Our starting design was an antibody Fv set against a largely helical face of its target, a lysozyme inhibitor LprI-like N-terminal domain-containing protein from Methylobacteriaceae.

The target: MRTLFLALALSLAAASPAAAASFACAKAETPDEKTICDTRALNDLDVEMAVRFDILKDLLPMGNRTKMQDDQEAWLKDRRACGADVACLTAAYEGRLKVLRGVLSEFAKQGGQ

The starting design: VH: QVQLVQSGAEVKKPGASVKVSCKASGYTITSYPTSWVRQAPGQGLEWMGVILRSGSPSYAQKLQGRVTMTTDTSTSTAYMELRSLRSDDTAVYYCARYRDKRSDVWGQGTTVTVSS VL: DIQMTQSPSSLSASVGDRVTITCRASEDIENYLSWYQQKPGKAPKLLIYAATSLQTGVPSRFSGSGSGTDFTLTISSLQPEDFATYYCQQVYNGRTFGQGTKLEIK

A model of the two together, with the target as the first chain:
Amino acid sequence: MRTLFLALALSLAAASPAAAASFACAKAETPDEKTICDTRALNDLDVEMAVRFDILKDLLPMGNRTKMQDDQEAWLKDRRACGADVACLTAAYEGRLKVLRGVLSEFAKQGGQ
Amino acid sequence: QVQLVQSGAEVKKPGASVKVSCKASGYTITSYPTSWVRQAPGQGLEWMGVILRSGSPSYAQKLQGRVTMTTDTSTSTAYMELRSLRSDDTAVYYCARYRDKRSDVWGQGTTVTVSS
Amino acid sequence: DIQMTQSPSSLSASVGDRVTITCRASEDIENYLSWYQQKPGKAPKLLIYAATSLQTGVPSRFSGSGSGTDFTLTISSLQPEDFATYYCQQVYNGRTFGQGTKLEIK
Repeated sequence: MRTLFLALALSLAAASPAAAASFACAKAETPDEKTICDTRALNDLDVEMAVRFDILKDLLPMGNRTKMQDDQEAWLKDRRACGADVACLTAAYEGRLKVLRGVLSEFAKQGGQ
Repeated sequence: QVQLVQSGAEVKKPGASVKVSCKASGYTITSYPTSWVRQAPGQGLEWMGVILRSGSPSYAQKLQGRVTMTTDTSTSTAYMELRSLRSDDTAVYYCARYRDKRSDVWGQGTTVTVSS
Repeated sequence: DIQMTQSPSSLSASVGDRVTITCRASEDIENYLSWYQQKPGKAPKLLIYAATSLQTGVPSRFSGSGSGTDFTLTISSLQPEDFATYYCQQVYNGRTFGQGTKLEIK
């Protein structure tokens, strides 16, 4: 009558390869990617950024979509320039999220055109 | 053809502020991050911070709260403002274009002298 | 913060000599290391980036080696114009310079 205590020690620690949603943490190679995977707040920002980016990619006309994708590639160079610096990475994500929220706001103001 | 041209020398009193400009020609300032570096007389190079191409800055910890870095896309110019100046802020201030693990283009430097 | 320690702080050498300057990082910085040359009254000039990559326009007598924590700048045959101060910089986490190595020509 002592067999039931094993199942709950498994804790979340092992299960959260929470993949930063824009890339798989198992494949993290650069200092910025490794740091995002090791820092919960940065991981959460990456998830928000990836979701907003994917939604906008589905909503926007082809021309706006291409610009948004080019801007994302350019922004990734900014993120990579931060290296492992958590403060720099945080600032980069917050700036990107402000831009993506603005793109959605502008799209909505034009009636979804 | 690519170059960074900085504003001229400045003399300031303790407690004042200084704003150094760094104008890019041959490229657009928002195409790359811009680093700021200073060098006190007879001393080595000290990194101050970087402004990312998006306009998001990141500062060296010892300068947090005293420094502001900005860009003006319309004039292709980066700015660094240092506030509450002290005598140990006397230095030559450099801007540099950052790309791919390196600072490949440097401004000529701006001498800032802080004296009573 | 990642500290960068250069060695030696200064040295004297003759034209034609092989010169070696070392840089040690307090943490593993992979290959996120660059080398700069600075002459008196002038801005730094990039020589080597990514530990081993020669910047365009830099003479091939300059080379970089190392990874992780230990890095070396080598000048294979010293020229009169190589009199300068040399700095390493890490760009792995923040950006930190070594204290510099002053190279004097005898």

Every verdict on binding, like every structure, came from prediction rather than measurement. HC and LC mark the antibody's heavy and light chains, each numbered sequentially; residues without either label are the target's.

CDR-H2 gathered around the target's Asp78: HC Leu52 lay against it, HC Arg53 formed a salt bridge, and HC Ser54 added hydrogen bonds. HC Ser58 met Cys88, while HC Tyr98 and LC Arg95 engaged Ala81. LC Tyr32 and LC Tyr92 rested on Pro31, LC Tyr92 and LC Asn93 met Ala84, and LC Glu30 paired with Lys34.

## HC p.Ser58Leu

We begin in CDR-H2, where leucine replaced the small serine touching Cys88. The variant was predicted to bind far more weakly than the start, and no reliable pose emerged. A branched side chain may have been hard to accommodate.

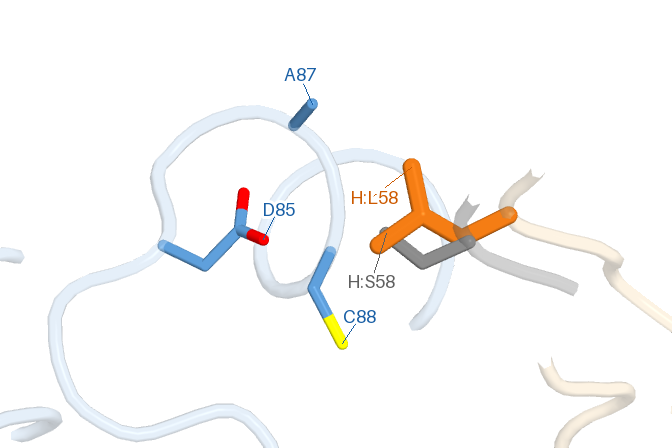
HC p.Ser58Leu near Asp85, Ala87 and Cys88, with the old side chain gray, the new one orange and target residues blue. In every panel, a dashed line is a polar contact in that particular model; the description keeps to bonds found in a majority of the models.

## HC p.Leu52Lys

HC Leu52 lay against both Asp78 and Cys88. Lysine here was strongly disfavored by the calculation. There was no trustworthy pose to inspect, but the site probably suits a hydrophobic group better than a charge, despite the nearby aspartate.

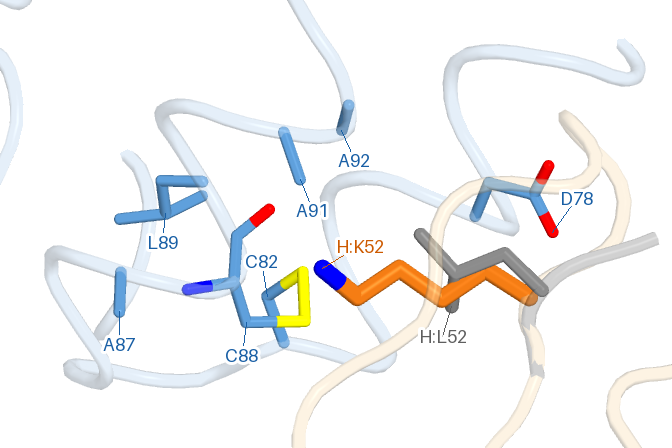
HC p.Leu52Lys laid onto the earlier pose, near Asp78, Cys82 and Cys88.

## HC p.Arg53Ile

Next door, isoleucine replaced the arginine that touched Ala74 and salt-bridged to Asp78. This was computed to be favorable, and the variant became the running best.

The salt bridge went, as did the contact of HC Leu52 with Cys88. However, isoleucine kept the backbone hydrogen bond to Asp78 and nestled against Ala74, Lys77 and Asp78. Perhaps a compact side chain cost less to hold still, or removing a positive charge near Lys77 helped.

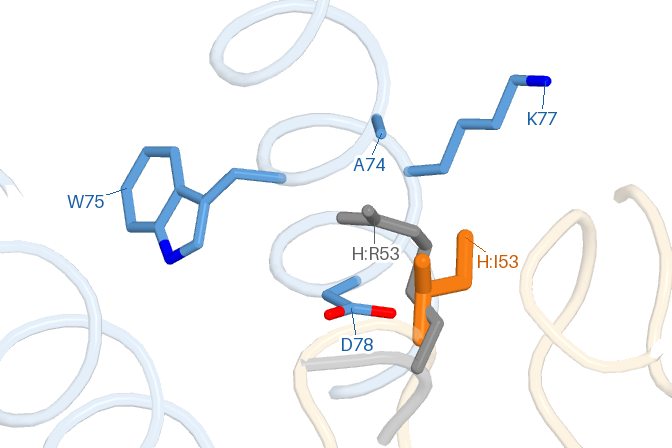
HC p.Arg53Ile beside Ala74, Lys77 and Asp78.

## LC p.Tyr32Ile

Over in CDR-L1, the tyrosine resting on Pro31 became isoleucine. The substitution was expected to reduce affinity sharply. Isoleucine still touched Pro31, so the contacts alone do not explain it. Aromatic rings stack well on proline, and that flat face may have mattered.

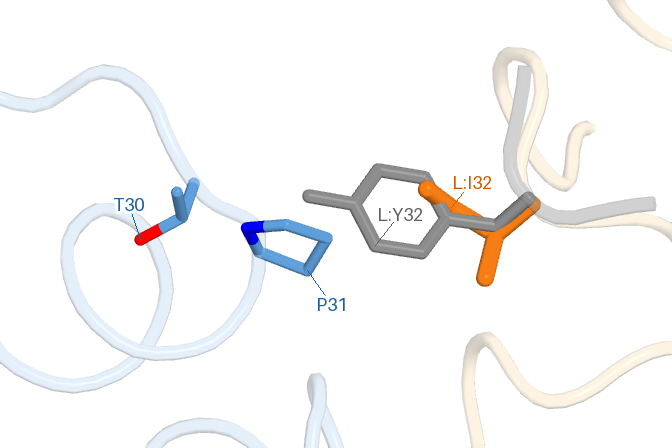
LC p.Tyr32Ile beside Thr30 and Pro31.

## HC p.Ile53Ser

Serine then replaced the new isoleucine, which lay along Ala74, Lys77 and Asp78. The variant was predicted to bind about equally well, and isoleucine stayed. Serine gave up the packing but kept the backbone bond and added another hydrogen bond to Asp78, apparently an even trade.

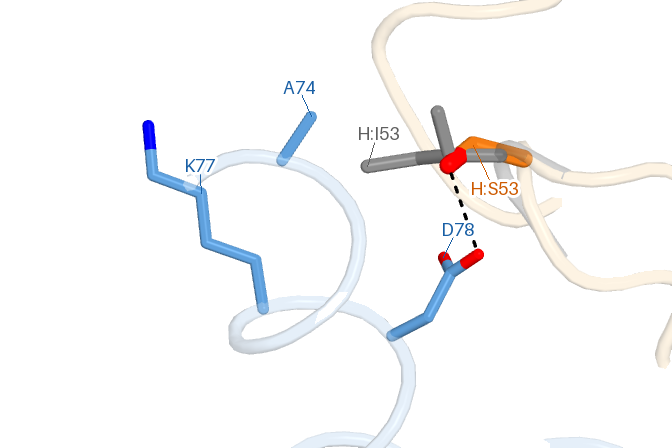
HC p.Ile53Ser with Ala74, Lys77 and Asp78.

## LC p.Tyr92Thr

In CDR-L3, this tyrosine touched Pro31 and Ala84 and bonded to the latter, backbone to backbone. Threonine was computed to be highly unfavorable. The backbone bond and Pro31 contact survived, and HC Pro33 now met Ala81, but the residue no longer packed against Ala84. Threonine was probably too short to cover the same surface.

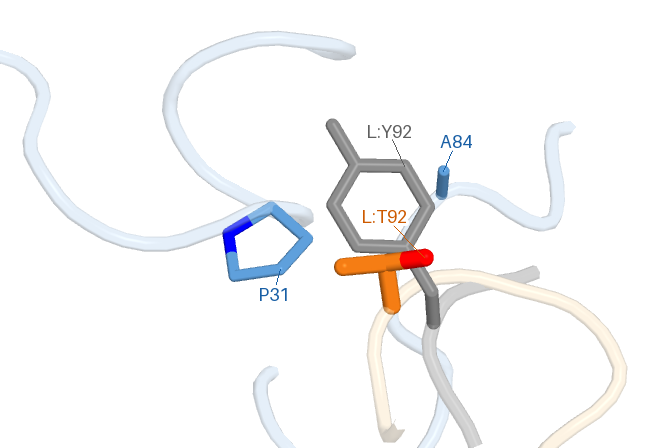
LC p.Tyr92Thr with Pro31 and Ala84.

## HC p.Ser103Phe

Now to CDR-H3, where phenylalanine replaced a serine with no lasting target contact. The variant was predicted to bind more tightly and became the running best.

Phenylalanine made no consistent contact either, but HC Leu52 regained Cys88 and reached Ala92. The effect was presumably indirect, perhaps through the ring steadying the antibody's own loops.

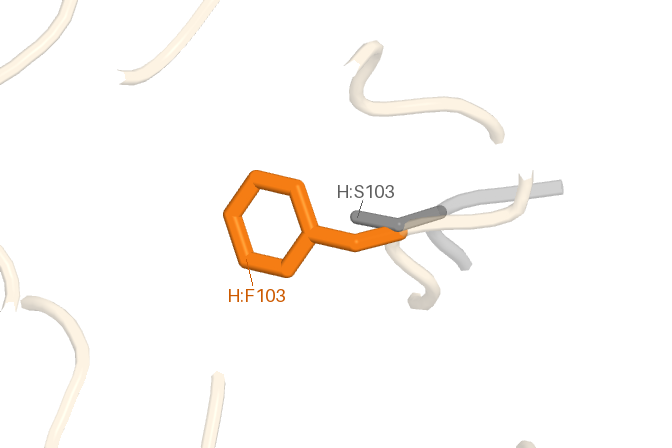
HC p.Ser103Phe, with no target residue close enough to show.

## HC p.Leu52Trp

HC Leu52 now sat among Asp78, Cys82, Cys88 and Ala92. With tryptophan there, the design was predicted to bind much worse. The ring touched only the cysteines, while HC Ser54 lost a hydrogen bond to Asp78 and HC Ser58 left Cys88. Its bulk likely pushed the loop out of place.

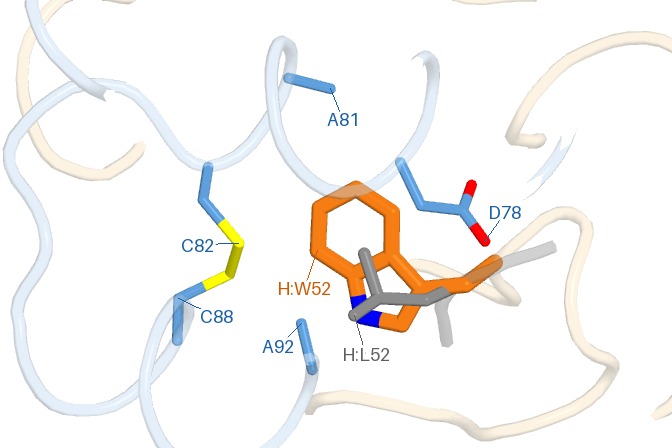
HC p.Leu52Trp among Asp78, Cys82, Cys88 and Ala92.

## HC p.Leu52Lys in a new background

Lysine again replaced the leucine in that mostly nonpolar patch, this time with HC Ile53 and HC Phe103 present. It was expected to reduce affinity greatly, and once more no dependable pose appeared. Taken with tryptophan, this suggests that both moderate size and hydrophobicity mattered.

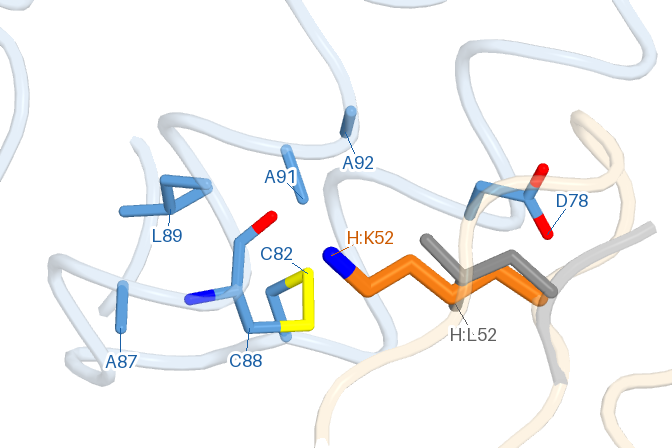
HC p.Leu52Lys overlaid on the earlier pose, near Asp78, Cys82, Cys88 and Ala92.

## HC p.Ile53Lys

What about lysine in place of HC Ile53, which now leaned on Lys77 and Asp78? It was heavily disfavored by the calculation. Lysine held on to Asp78 and bonded to the backbone of Ala74, but lost Lys77. Its flexibility, and possibly repulsion from Lys77, may have outweighed the new bond.

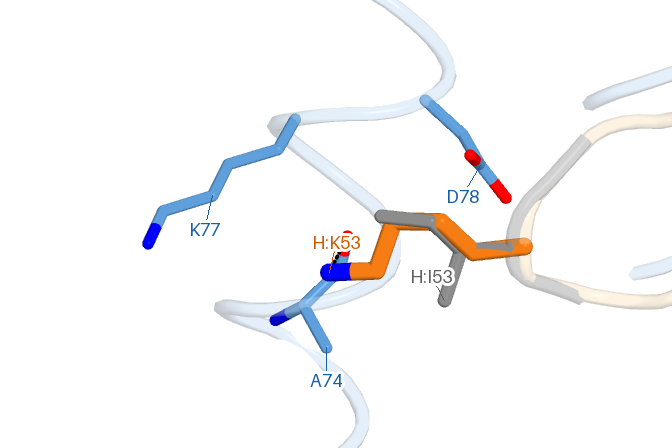
HC p.Ile53Lys near Ala74, Lys77 and Asp78.

## HC p.Pro33Phe

In CDR-H1, phenylalanine replaced a proline that only grazed Asp78 and Ala81. The variant was predicted to bind far more weakly. The ring pressed against Lys77, Asp78 and Ala81, while HC Ile53 lost Lys77. It may have crowded that neighbor, or the loop may have needed proline's rigidity.

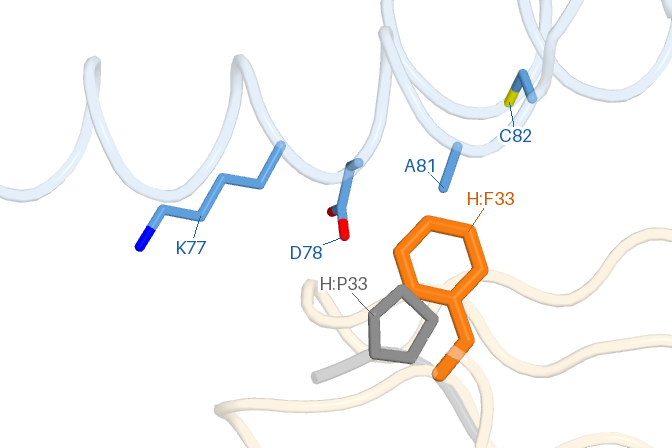
HC p.Pro33Phe beside Lys77, Asp78 and Ala81.

## HC p.Ser58Phe

Back at the serine touching Cys88, the next substitution was phenylalanine. This was computed to be unfavorable. The ring reached Asp85, Ala87 and Cys88, but HC Leu52 lost Cys88 and Ala92, so the new packing seemingly came at the expense of the old. Leucine here had fared worse still in the starting design, so shape may have mattered alongside size.

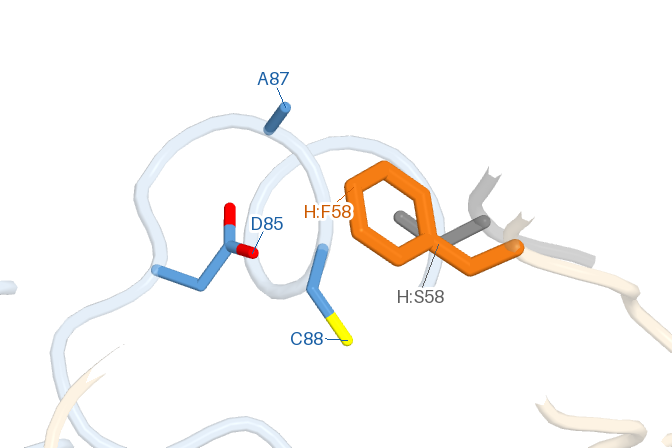
HC p.Ser58Phe beside Asp85, Ala87 and Cys88.

## HC p.Ser56Asn

Also in CDR-H2, asparagine replaced a serine that brushed Ala91 and Gly95. The result was predicted to bind worse. Yet asparagine bonded to the backbone of Ala91, HC Leu52 reached that same residue, and the backbone of HC Ser31 bonded to Lys77. These gains leave the outcome unexplained.

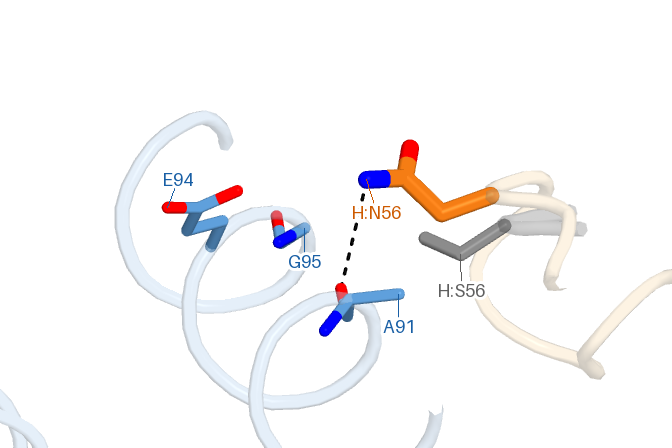
HC p.Ser56Asn near Ala91, Glu94 and Gly95.

## HC p.Ile53Gln

Glutamine then took the place of the isoleucine lying against Lys77 and Asp78. A large reduction in affinity was expected. Glutamine added hydrogen bonds to Asp78 and the backbone of Ala74, but lost Lys77. Since it is neutral, charge cannot be the whole story. Arginine, lysine and glutamine are all long, flexible and polar, and may have cost more to order and desolvate than isoleucine or serine.

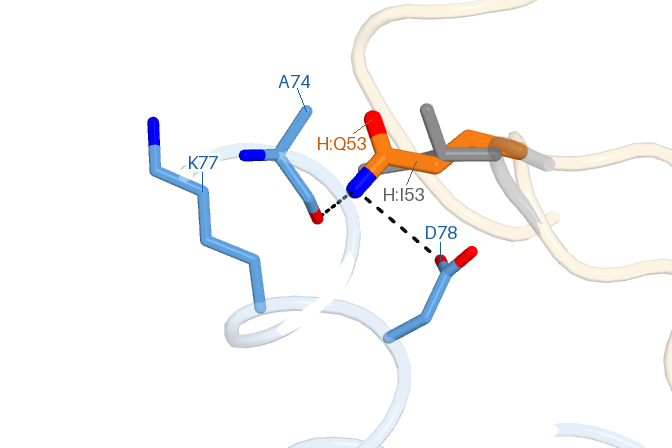
HC p.Ile53Gln with Ala74, Lys77 and Asp78.

## HC p.Pro57Thr

Threonine replaced a CDR-H2 proline that only skimmed Ala91. The substitution was favored by the calculation and was kept. Threonine itself hardly touched Ala91 either, but neighboring HC Ser56 now bonded to that residue's backbone. Releasing proline's constraint plausibly let the loop settle.

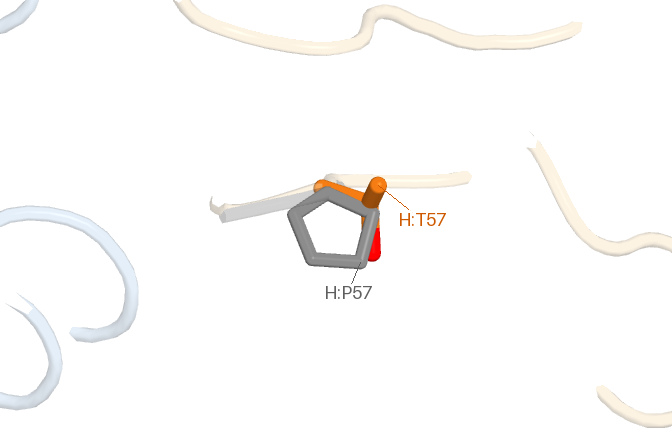
HC p.Pro57Thr, with no target residue near enough to draw.

## The design and its target

The best design overall carried HC p.Arg53Ile/p.Pro57Thr/p.Ser103Phe. It was predicted to bind far more tightly than the start, with a confidently modelled interface.

Its sequence: VH: QVQLVQSGAEVKKPGASVKVSCKASGYTITSYPTSWVRQAPGQGLEWMGVILISGSTSYAQKLQGRVTMTTDTSTSTAYMELRSLRSDDTAVYYCARYRDKRFDVWGQGTTVTVSS VL: DIQMTQSPSSLSASVGDRVTITCRASEDIENYLSWYQQKPGKAPKLLIYAATSLQTGVPSRFSGSGSGTDFTLTISSLQPEDFATYYCQQVYNGRTFGQGTKLEIK

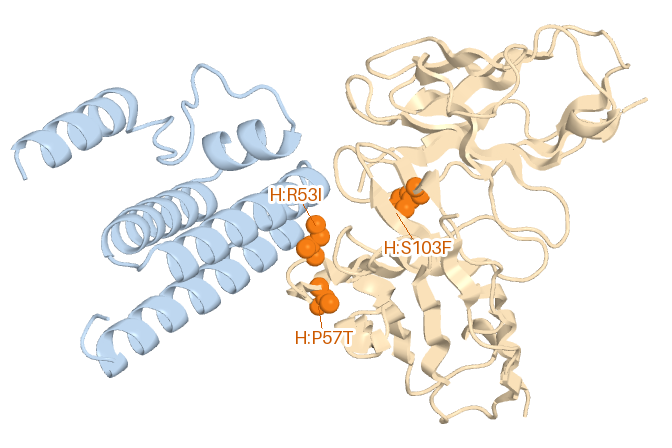
The final complex, with the target pale blue, the antibody pale orange and the substituted side chains as orange spheres.

So what does this target want? Around Asp78 and Cys88, the predictions favor a medium-sized hydrophobic residue, leucine, at HC 52 and a compact one, isoleucine or serine, at HC 53. They favor keeping small serines at HC 56 and HC 58, and tyrosines at LC 32 and LC 92 against Pro31 and Ala84. Threonine at HC 57 and phenylalanine at HC 103 appear to help indirectly. HC Ser54, HC Tyr98, LC Glu30, LC Asn93 and LC Arg95 also carry the modelled interface, though none was varied.

The predictions argue against lysine or tryptophan at HC 52, long polar side chains at HC 53, extra bulk at HC 33, HC 56 or HC 58, and shrinking either of those LC tyrosines. Overall, they favor a well-seated CDR-H2 over side chains that simply touch more of the target.